# Fitting a nanobody to a K Homology domain-containing protein

How can a binder satisfy exposed backbone, histidines, acidic side chains and hydrophobic patches all at once? This site on a K Homology domain-containing protein from Bacteroidota poses that problem, since polar groups that give up water need new partners. All structures and binding effects here are computed estimates that only experiments could confirm.

Target: MKQSEIKVNIIGGHLDIFLSHRQDEIDSKIIKSDEILIHGNPEGLKSLAKLLIQIADLNQEKTDAKSLPLGAREHLHLIPNIELSKSSIEVIIGRLDAKGTGDFYDRFIPREL

Starting nanobody: QVQLVESGGGMVQPGGSLRLSCAASGFTIRYASMSWVRRAPGKGPEWVSTIYSGSGYTDYADSVKGRFTISRDNAKNTLYLQMNSLKPEDTALYYCAKGNQLFRGIIEYWGQGTQVTVSS

Modelled complex:
Amino acid sequence: MKQSEIKVNIIGGHLDIFLSHRQDEIDSKIIKSDEILIHGNPEGLKSLAKLLIQIADLNQEKTDAKSLPLGAREHLHLIPNIELSKSSIEVIIGRLDAKGTGDFYDRFIPREL
Amino acid sequence: QVQLVESGGGMVQPGGSLRLSCAASGFTIRYASMSWVRRAPGKGPEWVSTIYSGSGYTDYADSVKGRFTISRDNAKNTLYLQMNSLKPEDTALYYCAKGNQLFRGIIEYWGQGTQVTVSS
């Protein structure tokens, strides 16, 4: 039973976020590619944009250390059948920069200019 | 009502291992951002590790990467921290922490902590 979970629905409208797994054959080789599709009605898309702005605007350095410890990063979870459609995957949207250091994750490789 | 109860702390020599547990009640840890945070003597809170909802994606502070492993047992509603190759600088009070429901990197609930002491 999910009665112990307290969910606040911060997404208005409808959001549908899912993976598209593609497979093509080129020159007798199998080529696989994946895409994330973010679909929503206008209210859904606007509510997502507001959340993105809120996480971007958070001043992690001025956030109390008990609320956001050194090295931590703010993030959001969007969960199927709660914030997102049942057809969605779980989505995490988070800051790259760590409180205190500003360091990004080791796995982050910047785009080429 | 959210409750977090840590256990498994103790005294070990450098190079030793410990496994911390955190029994959670009042919510389902699968749907939460769960973290370990430590507090060394005379210092502020320091983030150690997070396990995210769903897939169980994990992340670690650089100082513990490769030595510590966060995990959970969703059926037991329990969070774990396996600590290997322990060093004196790992000595701290270790807390289980649950993120806020909206801003999930923001810690809303803390356990009471379990002491880990690494010394010869």
């Amino acid at each position: 039973m999910k009665q112990s979970e307290i969910k606040v629905n911060i997404i208005g409208g409808h959001l549908d976020i899912f993976l598209s797994h593609r497979q093509d054959e080129i020159d007798s080789k199998i080529i696989k590619s994946d895409e994330i599709l973010i679909h929503g009605n206008p209210e859904g898309l606007k509510s997502l944009a507001k959340l993105l702005i809120q996480i971007a605007d958070l001043n992690q350095e001025k956030t109390d250390a008990k609320s956001l410890p050194l090295g931590a990063r703010e993030h959001l979870h969007l969960i199927p059948n709660i914030e997102l459609s049942k057809s969605s995957i779980e989505v995490i949207i988070g800051r790259l920069d760590a409180k205190g250091t500003g360091d990004f994750y080791d796995r982050f490789i910047p785009r080429e200019l | 009502q959210v409750q977090l109860v840590e256990s498994g702390g103790g005294m070990v020599q450098p190079g030793g291992s410990l496994r911390l547990s955190c029994a959670a009640s009042g919510f389902t840890i699968r749907y939460a951002s769960m973290s370990w945070v430590r507090r060394a003597p005379g210092k502020g809170p320091e983030w150690v590790s997070t396990i995210y909802s769903g897939s169980g994606y994990t992340d670690y502070a650089d100082s513990v990467k490769g030595r510590f492993t966060i995990s959970r047992d969703n059926a037991k509603n329990t969070l774990y921290l396996q600590m290997n190759s322990l060093k004196p600088e790992d000595t701290a009070l270790y807390y289980c922490a649950k993120g806020n429901q909206l801003f999930r990197g923001i810690i809303e609930y803390w356990g009471q902590g379990t002491q880990v002491t690494v010394s010869s």

Numbering runs sequentially along each chain, and every edit is to the binder.

## 1. R30G, S33T and Q101S

Is this variant an upgrade or a downgrade? A predicted downgrade, so it is dropped. In CDR1, S33 hydrogen-bonds to and rests against target H75, whereas T33 only grazes target H77. The other edited positions make little contact, but no single edit can be blamed.

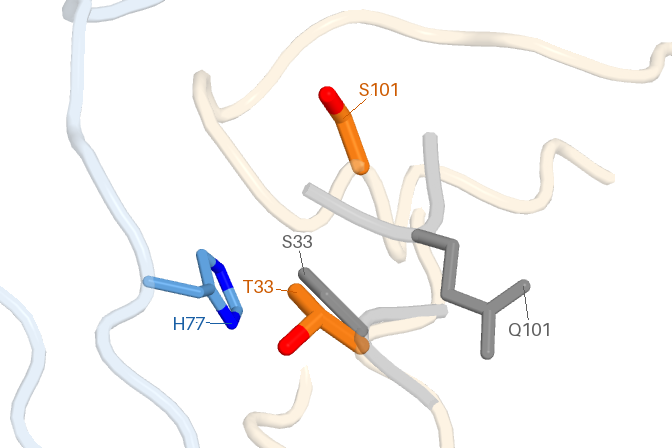
S33T and Q101S near target H77, with the old binder overlaid on the new pose (old side chains gray, new orange, target blue). Only one of the repeated predictions is pictured each time, with dashes for its possible hydrogen bonds; the text follows the consensus of the predictions, so the two can differ.

## 2. G54K, Q101F and G105R

What would you anticipate from these edits? A steep predicted decline, with no reliable binding pose, so the starting design stays. The backbone of G105 in CDR3 bonds to target E74. Arginine may crowd that spot, though all three edits add bulk.

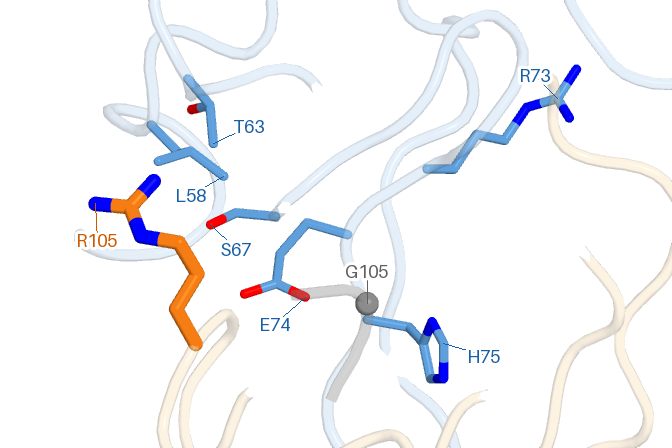
G105R overlaid on the earlier pose, near target S67, R73 and E74.

## 3. R104S

What does R104S do to binding? It is predicted to enhance it, and is kept. Serine preserves the backbone pairing with target H75 but gives up arginine's packing on H75 and H77. The pose shifts: binder L102 pairs with the backbone of target H77, and binder Q101 bonds to target E83. A smaller side chain probably lets CDR3 settle along the target strand.

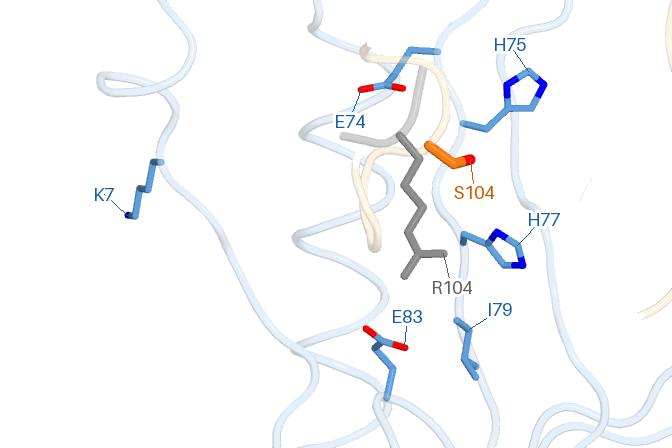
R104S near target E74, H75, H77 and E83.

## 4. S33K, L102V and F103Y

Should you expect a boost? No, expect a large decline; the edits are dropped. Binder L102 and F103 both cover target L51 and L76, while binder S33 bonds to target H77. Disturbing that hydrophobic fit could be costly, but the variant has no dependable pose to confirm it.

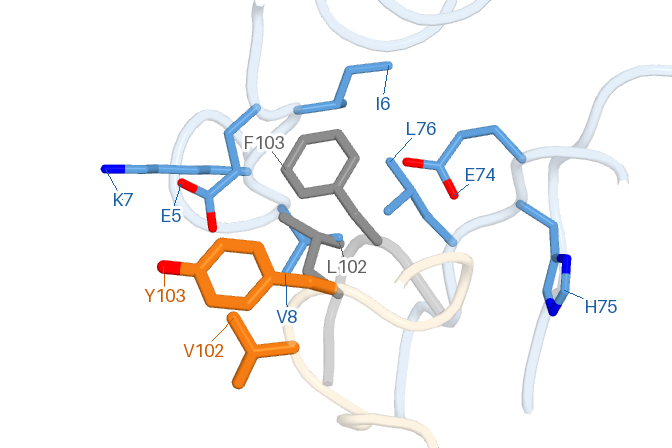
L102V and F103Y near target I6, V8 and L76.

## 5. S104H

True or false: S104H binds about as well as the best design so far? False; it is predicted to bind worse, so serine stays. Histidine lies against target H75 and H77, as arginine did, and binder Q101 loses its bond to target E83. Bulk here again seems to hinder the fit.

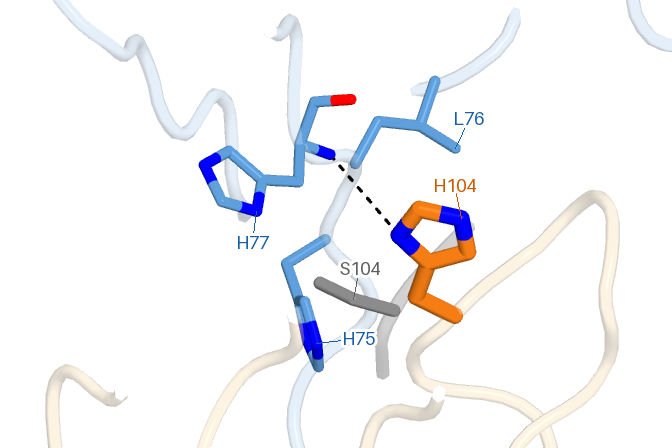
S104H beside target H75, L76 and H77.

## 6. G54E

Is G54E an upgrade or a downgrade? Neither; it is a predicted sideways move and is not kept. The new CDR2 glutamate touches target E90, but binder S53 loses its hydrogen bond there. Added contact may be offset by that loss and by like charges meeting.

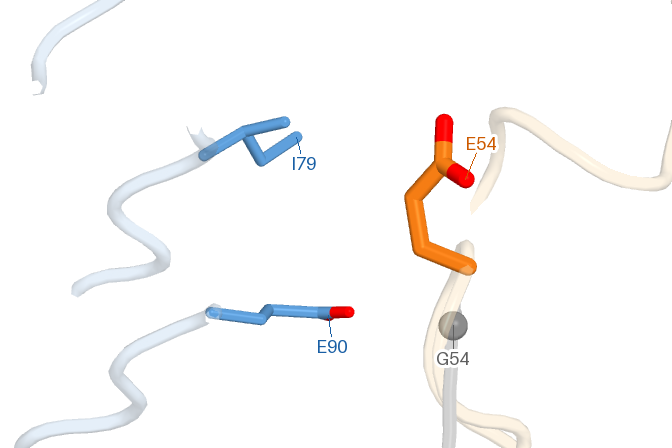
G54E near target I79 and E90.

## 7. S33A, G54L and I106H

If you tried these, what would you anticipate? A predicted improvement, and all three carry forward. L54 lies against target E90 and bonds to it through its backbone. H106 adds a hydrogen bond to target E74 and reaches target I6 and T63. These gains plausibly outweigh the bond to target H77 that S33A removes.

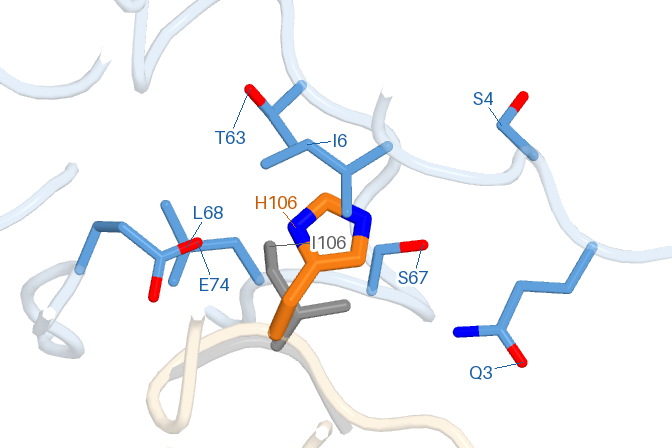
I106H among target I6, T63, S67 and E74.

## 8. A33S, Q101S and H106I

How do these edits affect binding? They are predicted to impair it, and are dropped. S33 regains its bond to target H77, but I106 lacks histidine's extra contacts, and S101 remains peripheral. Binder L102 also leaves target L76. The result fits a preference for a polar residue at 106 without isolating it.

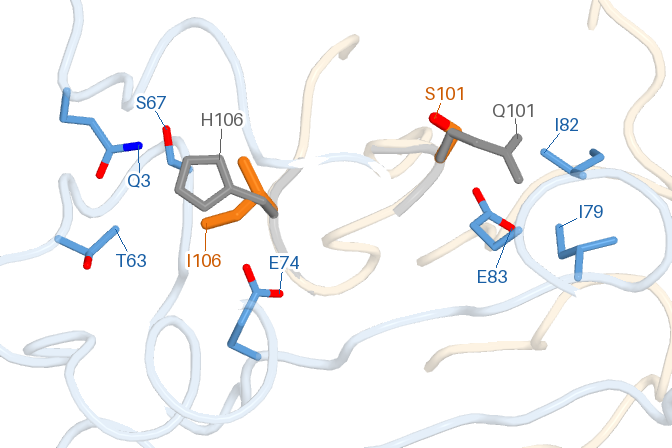
H106I and Q101S with target T63, E74 and E83.

## 9. S104G

Should S104G boost binding? No, expect essentially no change; serine stays. Glycine loses contact with target H77 but retains the backbone pairing with H75, suggesting that this position works mainly through its backbone.

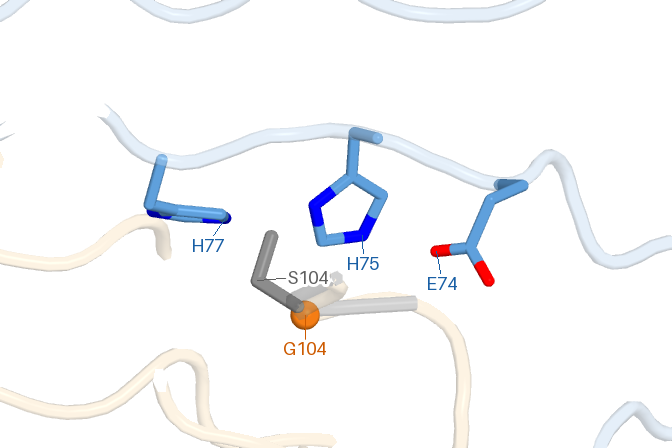
S104G beside target E74, H75 and H77.

## 10. I29F, G105V and H106Q

True or false: this variant roughly matches the best design so far? False; it is predicted to bind better, and all three edits are kept. V105 adds packing against target L68, E74 and H75. The amide of Q106 suits its hydrogen-bond partners, target S67 and E74. Position 29 makes no lasting contact either way, although nearby Y31 now meets target I79 and I82. The credit belongs to the set.

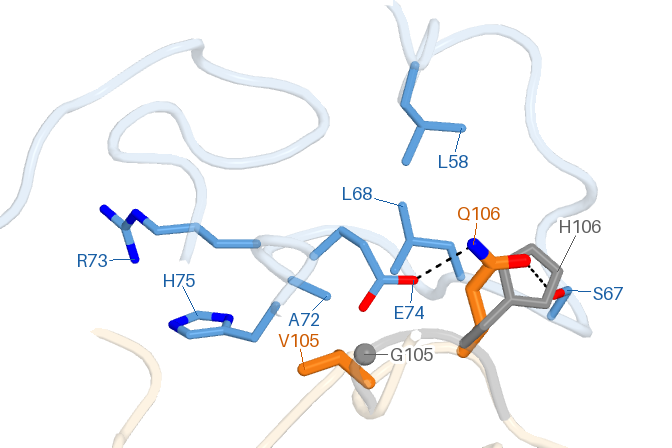
H106Q and G105V among target S67, L68, E74 and H75.

## 11. Y57M

Is Y57M an upgrade or a downgrade? A large predicted downgrade, so tyrosine stays in CDR2. Both side chains touch target I92. Elsewhere, binder Q106 leaves target L68 and binder F103 meets target V8. These modest changes do not explain so large a loss.

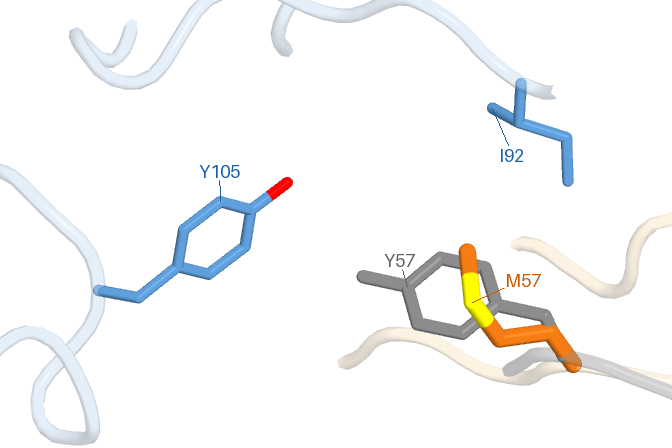
Y57M near target I92 and Y105.

## 12. Y52F

What would you anticipate from Y52F? Essentially no predicted change, and it is not adopted. Phenylalanine keeps this CDR2 position against target H77 and I92 and adds H75, suggesting that the hydroxyl is dispensable.

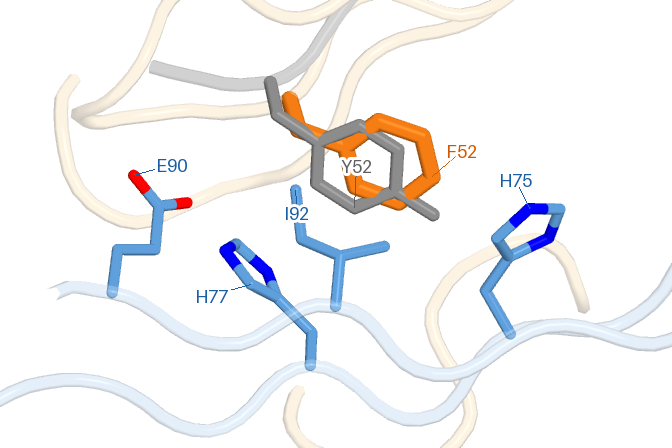
Y52F among target H75, H77, E90 and I92.

## 13. Y52G, Y57R and I107E

What do these edits do to binding? They are predicted to impair it severely, and are dropped. Both tyrosines cover target I92, and I107 rests on target P69. Removing a ring and placing charges against nonpolar surfaces could each hurt, but the variant's pose is too uncertain to tell.

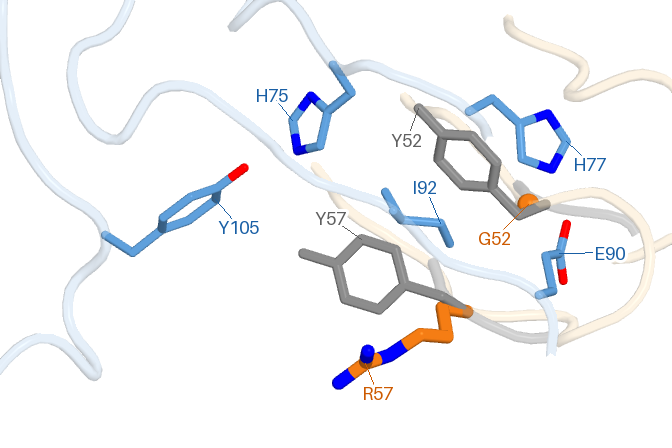
Y57R and Y52G overlaid on the earlier pose, near target H77, I92 and Y105.

## 14. D59T, Q101Y and F103K

Should you expect tighter binding? No, expect a large decline; none is kept. K103 loses phenylalanine's contacts with target Q54, I55, E74 and L76, and T59 lacks aspartate's bond to target Y105. Y101 finds no lasting partner. A charge in place of the hydrophobic ring is a likely contributor.

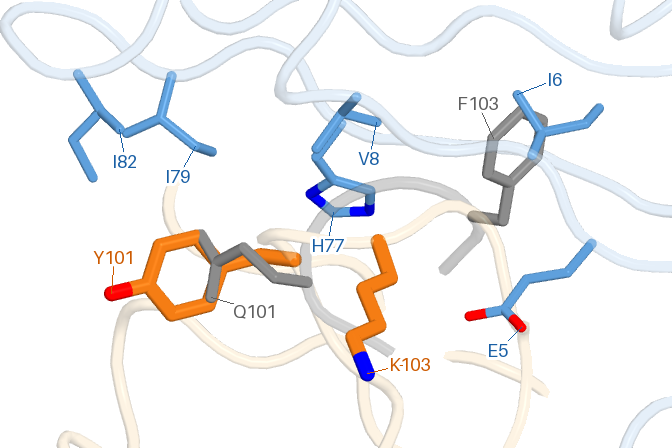
F103K and Q101Y near target I6, V8, H77 and I79, with the old binder overlaid on the new pose.

## 15. S55M, F103Q and I107Y

True or false: these edits leave binding about the same? False; predicted binding is far worse, and they are dropped. Methionine lacks the hydroxyl that S55 offers target E90, glutamine removes the ring at 103, and tyrosine may fit poorly on target P69. Without a trustworthy pose, these remain possibilities.

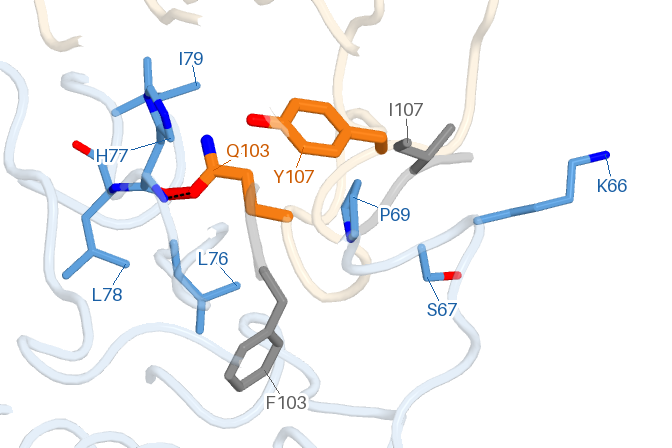
F103Q and I107Y near target S67, P69 and L76.

## 16. Q101M

Is Q101M an upgrade or a downgrade? Neither, by prediction, so glutamine stays. Both side chains merely brush target H77, I79 and E83, which may be why polarity matters little here.

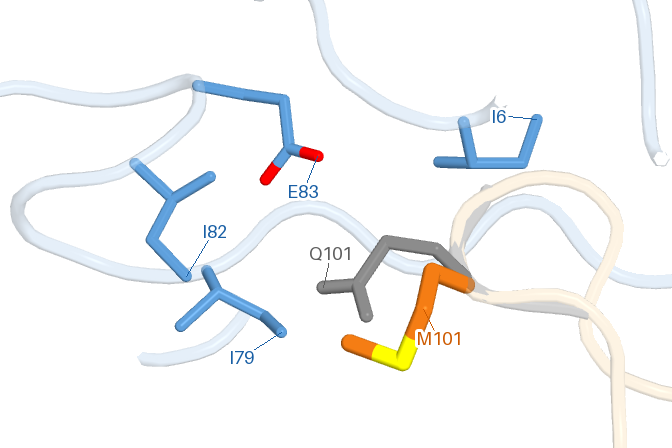
Q101M near target I79, I82 and E83.

## What this target wants from a binder

The best design comes from step 10. It carries I29F, S33A, G54L, R104S, G105V and I106Q, has a confidently modelled interface, and is predicted to bind far better than the start.

Final nanobody: QVQLVESGGGMVQPGGSLRLSCAASGFTFRYAAMSWVRRAPGKGPEWVSTIYSLSGYTDYADSVKGRFTISRDNAKNTLYLQMNSLKPEDTALYYCAKGNQLFSVQIEYWGQGTQVTVSS

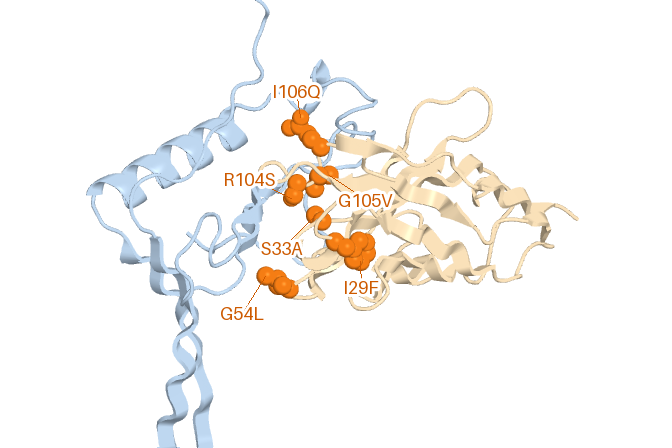
The final complex, with the target pale blue, the binder pale orange and side chains changed from the start as orange spheres.

The predictions favor a CDR3 whose backbone pairs with the target's: binder 102 with H77, 104 with H75 and 107 with S67. Position 104 does best small, as serine or glycine. Hydrophobic L102 and F103 cover the patch around target L76, and I107 covers target P69. Valine at 105 and a hydrogen-bond donor at 106 appear to suit the surface around target E74, though neither is tested alone.

In CDR2, the predictions favor tyrosine at 57 and accept either tyrosine or phenylalanine at 52, both positions against target I92, while L54 and S55 meet target E90. Framework V37, P45, W47 and W110 hold the target loop from A65 to A72.

The predictions argue against bulk at 104 and methionine at 57. With less certainty, because the edits come in groups, they also argue against lysine or glutamine at 103 and charges at 57, 105 or 107.